Researcher: An arginine on one of the target's helices faces two acidic side chains and a tyrosine of our antibody Fv. The target is a cytoplasmic protein from the Telluria group, with this sequence: MKTEVAQELSNQLSDILGQLDNSVRLVMENCKEEEFHSFREGIGKVMGALVLDVMEPLYATNPEVKPADYA

The starting Fv is: VH: QVQLQESGAEVMKPGASVKISCKATGYYDYLLDIEWVKQRPGHGLEWIGEIYIRWGGAYYNEKFKGKATFTADTSSNTAYMQLSSLTSEDSAVYYCAREVFGTTYWGQGTTLTVSS VL: DIELTQSPATLSVTPGDSVSLSCRASQSIGDSLHWYQQKSHESPRLLIKYATESVSGIPSRFSGSGSGTDFTLSINSVETEDFGMYFCQQTYELPLTFGGGTKLEIK

This is the structural model for those sequences.
């Protein structure tokens, strides 16, 4: 994979992670405790799959595009 | 590597207040909630509640409302739990914990002893 | 609150034995049941998540089964390092709750 493509993917995937996180905050601030707990559990699973199955492999082959604040 | 570092052991008198810290380092800041758990011999593990460090939102076990208060410092990714009006029933090990993509990591525990 | 009842309270075995630990919920919790190990003077350690899912870094001799109200942690061929306390936890609804634990000890 060319570095410029890997960099664009890293940017897009990081934005997606941020929007998923923002959606959980939206539910926390506007919904009942039970609705929040259920939604947070579901989004947590989605974010886990995105990071472990997609982003980790991307950074394993293209470490130069890994964000500094990515663990 | 995910790490949770708690503040050191405390010895307190009845009626006092104490503040225990939990600093999160390592992996992502997304969904950064810190959970608090109490462990006493003979009483098992009790979930006290949780706080989302970056948003400040908190949920408490009803049993601990009025006893525990959560705060956070987003600049240092540190959660705090204050325990008020201490009694001998508050003597326990207090853990913080965090779930990261299905795996839960625990602090080393903070031992609180409340004695006259 | 959802109660989790663990049995037996104590399980005495010889290294090499295979064992099963039970956790029963007071209501259906789907697969929202997790297993922890706690050794003396240590923090809890996650063994199995969501009733049956493996956790990275945990030996394959640990496995989980069940759903709804009846859950089992199995340890195939117990090793000396496995002795300690085992807790189940539900995350189906708040407040999160733990079982009372099963002590696994050497016979």
């Amino acid at each position: 994979m060319k570095t410029e493509v890997a960099q664009e993917l890293s940017n897009q995937l990081s934005d997606i992670l941020g929007q998923l996180d923002n959606s959980v905050r939206l539910v926390m601030e506007n919904c009942k405790e039970e609705e929040f707990h259920s939604f947070r559990e579901g989004i947590g699973k989605v974010m886990g799959a995105l990071v472990l199955d997609v982003m980790e492999p991307l950074y394993a082959t293209n470490p130069e595009v890994k964000p500094a604040d990515y663990a | 590597q995910v790490q949770l570092q708690e503040s050191g052991a405390e010895v307190m008198k009845p009626g006092a207040s104490v503040k225990i810290s939990c600093k999160a380092t390592g992996y992502y800041d997304y969904l950064l909630d810190i959970e608090w758990v109490k462990q006493r011999p003979g009483h098992g593990l009790e979930w006290i509640g949780e706080i989302y460090i970056r948003w400040g939102g908190a949920y408490y076990n009803e049993k601990f409302k009025g006893k525990a208060t959560f705060t956070a410092d987003t600049s240092s990714n540190t959660a705090y739990m204050q325990l008020s009006s201490l009694t001998s029933e508050d003597s326990a090990v207090y853990y913080c914990a965090r779930e990261v993509f299905g795996t839960t990591y625990w602090g080393q525990g903070t031992t609180l002893t409340v004695s006259s | 609150d959802i109660e989790l009842t663990q049995s037996p309270a104590t399980l005495s075995v010889t290294p090499g034995d295979s064992v099963s630990l039970s956790c029963r919920a007071s209501q259906s919790i789907g697969d929202s049941l997790h297993w922890y190990q706690q050794k003396s003077h240590e923090s809890p350690r996650l063994l199995i998540k969501y009733a049956t899912e493996s956790v990275s870094g945990i030996p394959s001799r640990f496995s989980g089964s069940g759903s709804g109200t009846d859950f089992t942690l199995s340890i195939n061929s117990v090793e000396t390092e496995d002795f300690g306390m085992y807790f189940c936890q539900q995350t189906y609804e708040l407040p999160l709750t733990f079982g009372g634990g099963t002590k696994l000890e050497i016979k």

How should I read the site?

Modeller: Every structure and binding effect here is predicted by computation, not measured. Numbering is sequential along each chain; HC and LC mark the antibody's heavy and light chains, and unmarked residues are the target's. That arginine, Arg40, forms salt bridges with HC Asp33 and HC Glu99 and a hydrogen bond with HC Tyr52. Nearby, Val24, Met28, Phe36, Met47 and Val51 offer hydrophobic surface. Each design is compared with the incumbent, the best so far.

Researcher: What do HC p.Glu99Asp and LC p.Glu93Arg do?

Modeller: The design ranks about level, so the incumbent stays. The shorter HC Asp99 loses the salt bridge to Arg40, while LC Arg93 only grazes Glu34 and His37. That bridge may be dispensable.

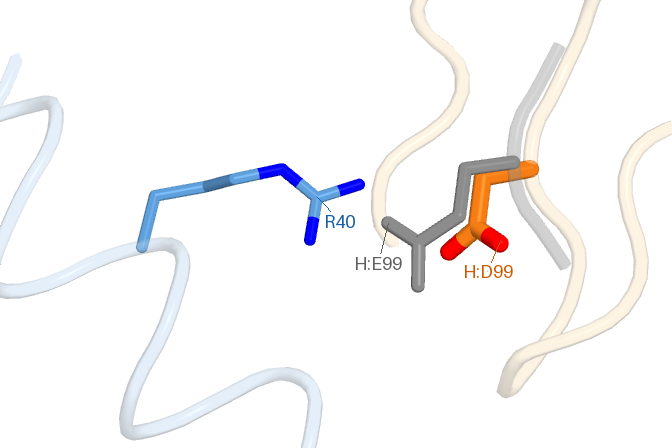
HC p.Glu99Asp beside Arg40, with the old side chain gray, the new one orange and the target blue. The close-ups each come from a single predicted structure, whose polar contacts are dashed; only those that persist from model to model count as bonds in the text.

Researcher: And HC p.Trp55Phe with LC p.Tyr50Ile?

Modeller: Computed binding goes down sharply. HC Trp55 normally covers Asp21, Val24, Arg25 and Met28, and LC Tyr50 hydrogen-bonds to Glu41 and lies against Lys45. Smaller side chains plausibly surrender these contacts, but no reliable pose emerges to confirm it.

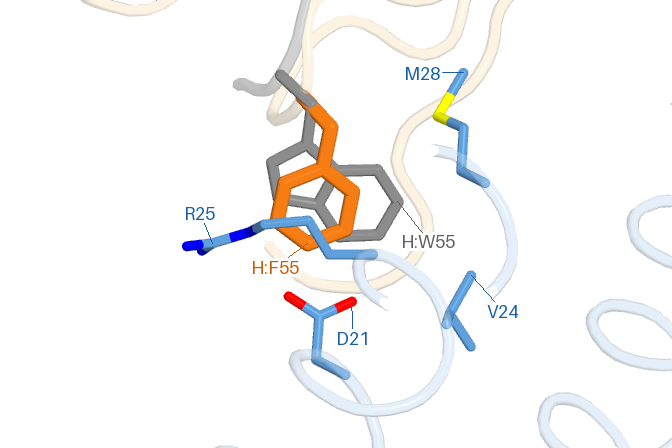
HC p.Trp55Phe with Asp21, Val24, Arg25 and Met28.

Researcher: What about HC p.Phe101Met and LC p.Glu93Leu?

Modeller: That ranks lower. The HC Phe101 ring rests on Met47, Gly48 and Val51, whereas methionine meets Val51 and Leu52. The bridge from HC Glu99 to Arg40 also disappears. LC position 93 stays marginal, so the missing ring is the likelier cause.

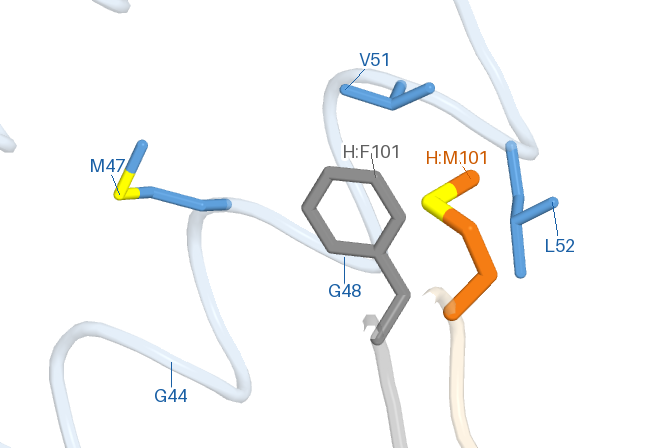
HC p.Phe101Met with Met47, Gly48, Val51 and Leu52.

Researcher: HC p.Tyr30Phe together with HC p.Tyr52Lys?

Modeller: It scores far below the incumbent, with no trustworthy pose. In the incumbent, HC Tyr30 lies against Leu17, Gly18, Asp21 and Met47, and HC Tyr52 against Met28 and Phe36. Lysine would remove the latter ring and put positive charge near Arg40, a probable mismatch.

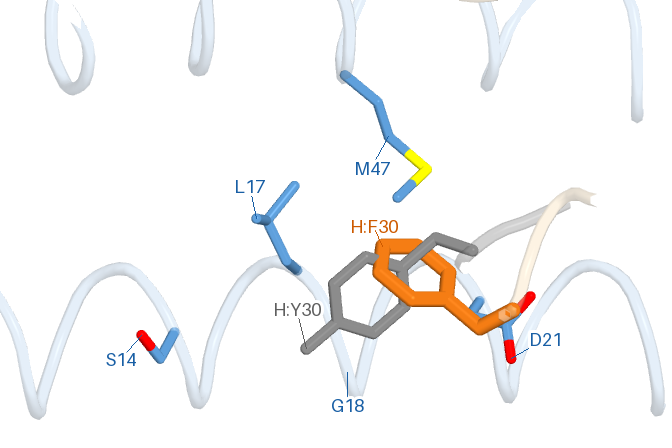
HC p.Tyr30Phe with Leu17, Gly18, Asp21 and Met47.

Researcher: Suppose HC p.Tyr30Phe comes with LC p.Tyr50Phe instead.

Modeller: Predicted binding is weaker than the incumbent's. Both rings lose a hydroxyl: HC Phe30 no longer reaches Gly18, and LC Phe50 touches Glu41 without the hydrogen bond. HC Tyr52 also switches its hydrogen bond from Arg40 to Asp21. Either hydroxyl could matter.

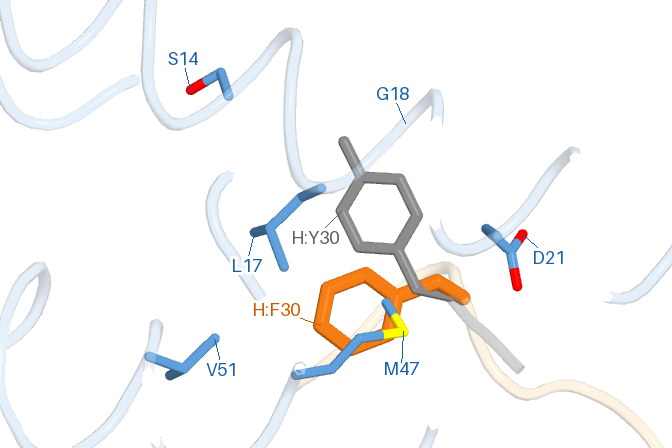
HC p.Tyr30Phe with Leu17, Gly18, Asp21, Met47 and Val51.

Researcher: How do HC p.Arg54Glu and HC p.Gly102Thr fare?

Modeller: Computed binding goes up, and both are carried forward. Neither old residue has a stable target contact; HC Glu54 now brushes Arg25, and HC Thr102 brushes Leu52. Reversing a positive charge near Arg25 may help, but such faint contacts leave the gain largely unexplained.

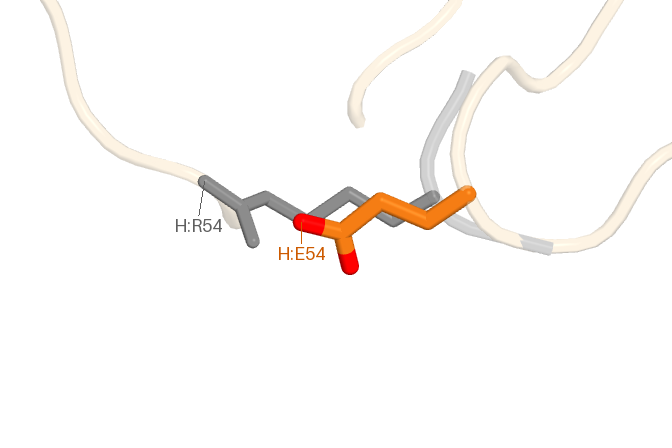
HC p.Arg54Glu, with no target residue close enough to draw.

Researcher: What follows from HC p.Tyr30Lys and LC p.Tyr92Thr?

Modeller: The design ranks far lower. HC Lys30 gives up the tyrosine's broad packing and scarcely reaches Asp21, despite their opposite charges. HC Leu31 also loses its contact with Arg40. LC Thr92 remains peripheral, which points toward the loss at HC position 30.

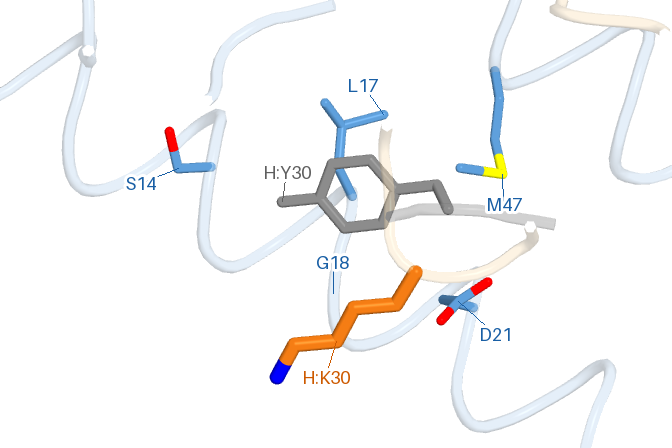
HC p.Tyr30Lys with Leu17, Gly18, Asp21 and Met47.

Researcher: And HC p.Asp29Lys with HC p.Glu99Arg?

Modeller: Predicted binding is stronger, making this the incumbent. HC position 29 trades a faint contact with Asp21 for a salt bridge to Asp69. HC Glu99 bridges to Arg40 but sits near the like-charged Glu41; arginine reverses that arrangement and adds a backbone hydrogen bond with Arg40. HC Phe101 gains one there too. Either new charge pair could explain the gain.

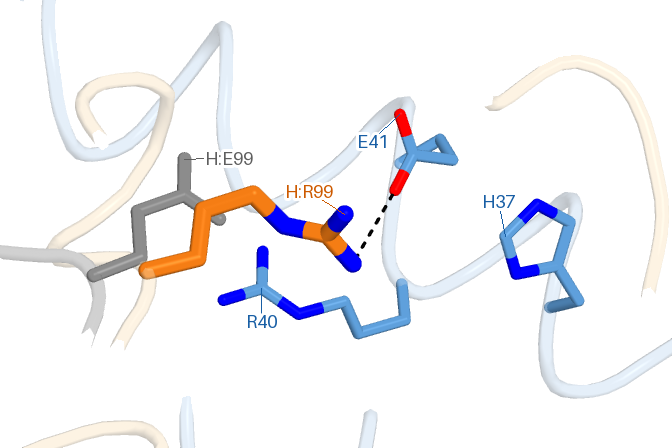
HC p.Glu99Arg with His37, Arg40 and Glu41.

Researcher: What happens with HC p.Leu31Lys and LC p.Tyr92Phe?

Modeller: Computed binding goes down steeply. HC Leu31 nestles among Asp21, Val24, Arg40 and Met47, with a backbone hydrogen bond to Asp21. Lysine keeps only a glancing contact with Asp21, probably because its charge suits this partly hydrophobic pocket poorly. Either ring at LC position 92 merely skims His37.

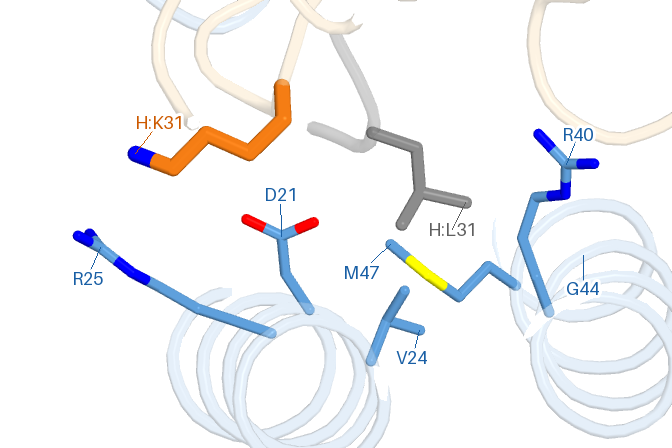
HC p.Leu31Lys with Asp21, Val24, Arg40 and Met47.

Researcher: HC p.Phe101Met paired with LC p.Leu94Asp?

Modeller: That scores far below the incumbent. HC Met101 retains Val51 but loses Gly44, Met47, Gly48 and the backbone bond with Arg40. A flat ring presumably fits better where glycines leave the helix exposed. LC Asp94 exchanges leucine's packing against Glu33 and His37 for a hydrogen bond to His37, which may add to the cost.

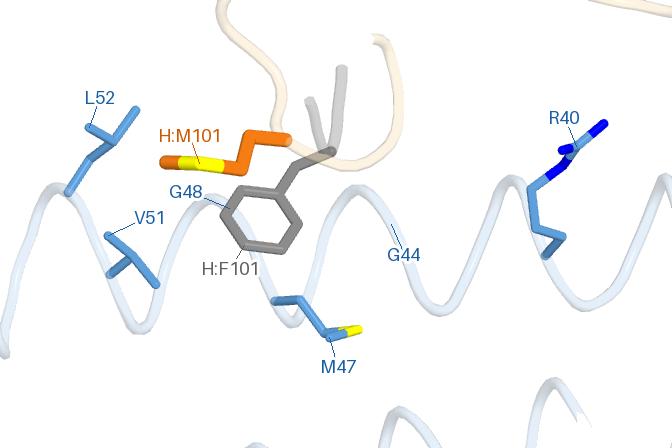
HC p.Phe101Met with Arg40, Gly44, Met47, Gly48 and Val51.

Researcher: How about HC p.Lys29Leu and HC p.Leu31Gln?

Modeller: Predicted binding is much weaker. HC Leu29 cannot bridge to Asp69, and HC Gln31 hydrogen-bonds to Asp21 without filling the pocket. HC Tyr28 also loses Val51 and Tyr70, suggesting that much of this loop's grip loosens.

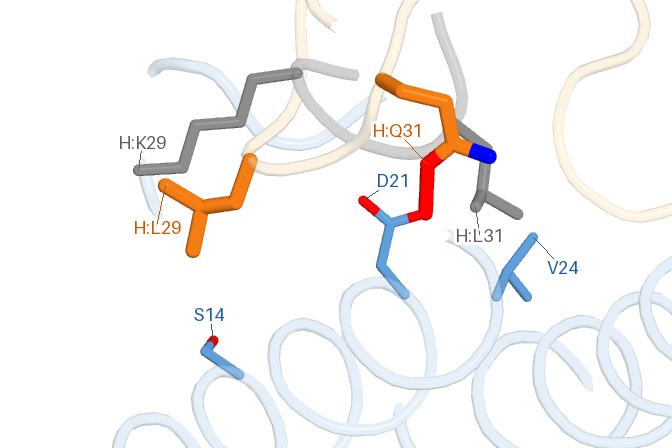
HC p.Leu31Gln and HC p.Lys29Leu with Ser14, Asp21 and Val24, the old binder overlaid on the new pose.

Researcher: What do HC p.Gly57Arg and HC p.Thr102Leu give?

Modeller: A design that ranks lower. HC Arg57 turns a faint contact with Met28 into packing and a hydrogen bond to its backbone. HC Thr102, by now against Lys45, gives way to a leucine on Gly48 and Leu52. However, HC Tyr59 loses Met28, and HC Phe101 loses Gly44 and its bond with Arg40. The added bulk may displace useful neighbours.

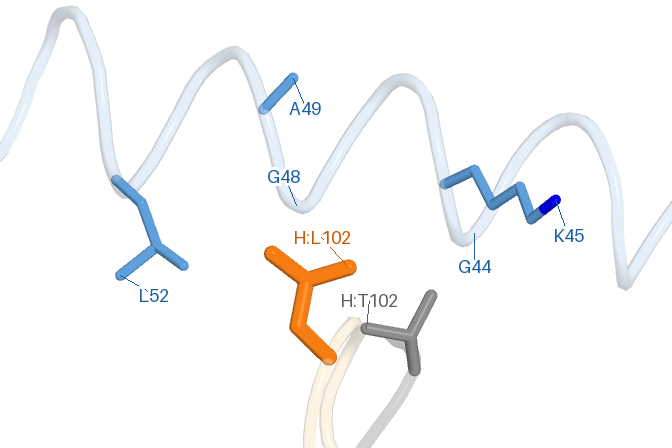
HC p.Thr102Leu with Lys45, Gly48 and Leu52.

Researcher: And HC p.Tyr28Met with HC p.Tyr59Arg?

Modeller: Computed binding is about unchanged, and neither replacement is kept. HC Arg59 covers Met28, Glu33 and Phe36 as tyrosine does. HC Met28 abandons Val51, Tyr70, Ala71 and a hydrogen bond to Glu56, while HC Tyr27 settles against Ala71, perhaps compensating.

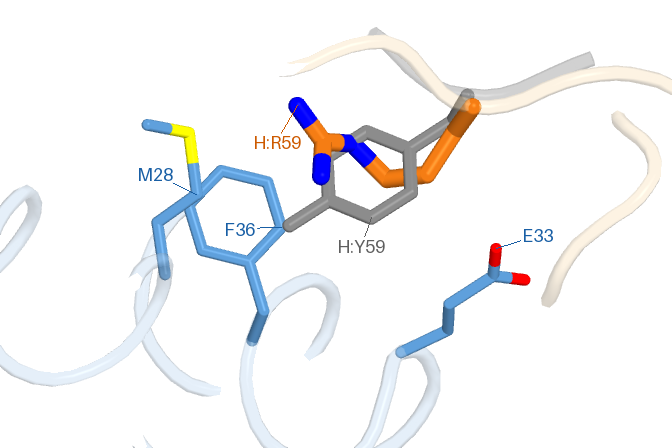
HC p.Tyr59Arg with the target's Met28, Glu33 and Phe36.

Researcher: What about HC p.Leu31Asp and LC p.Asp31Gln?

Modeller: This ranks far lower. HC Asp31 gains a salt bridge to Arg40, but loses leucine's packing and sits near the like-charged Asp21. LC Gln31 forfeits a salt bridge to Lys45. Both may contribute, although every polar replacement of HC Leu31 so far accompanies a large fall.

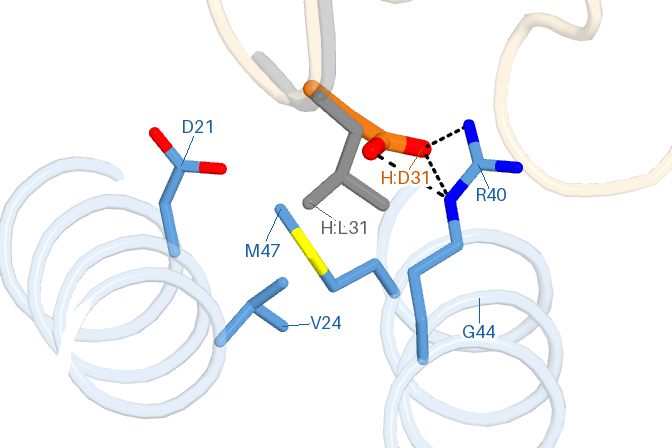
HC p.Leu31Asp with Asp21, Val24, Arg40 and Met47.

Researcher: How do HC p.Tyr27Trp and HC p.Tyr28Leu fare?

Modeller: The design scores above the incumbent and replaces it. Where HC Tyr27 only grazes Ala71, tryptophan spreads over Val51, Tyr70 and Ala71. It takes that patch over from HC Tyr28, whose leucine replacement makes no lasting contact. The larger ring may cover it better, though the two replacements are not separated.

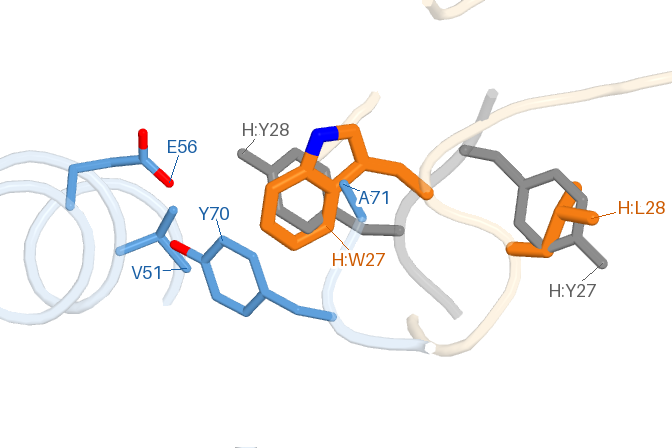
HC p.Tyr27Trp and HC p.Tyr28Leu with Val51, Glu56, Tyr70 and Ala71.

Researcher: Which design is best overall?

Modeller: That one, which ranks far higher than the start and has a confidently predicted interface. It carries p.Tyr27Trp, p.Tyr28Leu, p.Asp29Lys, p.Arg54Glu, p.Glu99Arg and p.Gly102Thr, all in HC: VH: QVQLQESGAEVMKPGASVKISCKATGWLKYLLDIEWVKQRPGHGLEWIGEIYIEWGGAYYNEKFKGKATFTADTSSNTAYMQLSSLTSEDSAVYYCARRVFTTTYWGQGTTLTVSS VL: DIELTQSPATLSVTPGDSVSLSCRASQSIGDSLHWYQQKSHESPRLLIKYATESVSGIPSRFSGSGSGTDFTLSINSVETEDFGMYFCQQTYELPLTFGGGTKLEIK

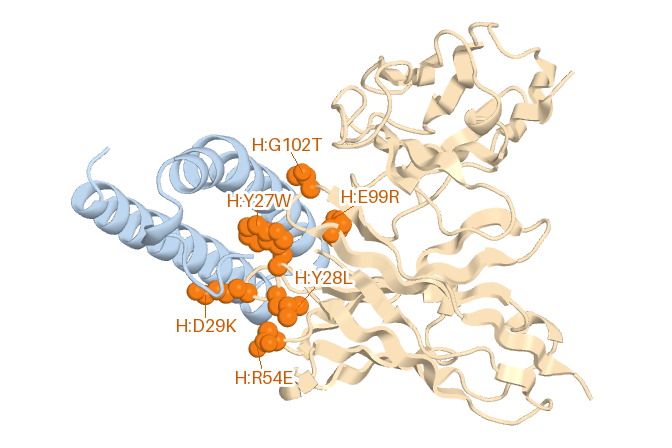
The whole final complex, target pale blue and binder pale orange, with side chains that differ from the start as orange spheres.

Researcher: What does this target want from a binder?

Modeller: The replacements come in pairs, so individual preferences are inferences. The predictions favor a hydrophobic core: HC Leu31 between Val24, Arg40 and Met47, HC Phe101 over Met47, Gly48 and Val51, and HC Trp27 against Tyr70. They also favor keeping HC Tyr30, HC Tyr52, HC Trp55, LC Tyr50 and LC Leu94, while HC position 59 tolerates arginine.

Around that core they favor matched charges: HC Lys29 with Asp69, HC Arg99 with Glu41 and LC Asp31 with Lys45. HC Asp33, never varied, holds Arg40. They disfavor polar side chains at HC position 31, shrinking or stripping the core rings, and extra bulk at HC positions 57 and 102 together. Here, a new salt bridge or hydrogen bond is not expected to repay lost core packing.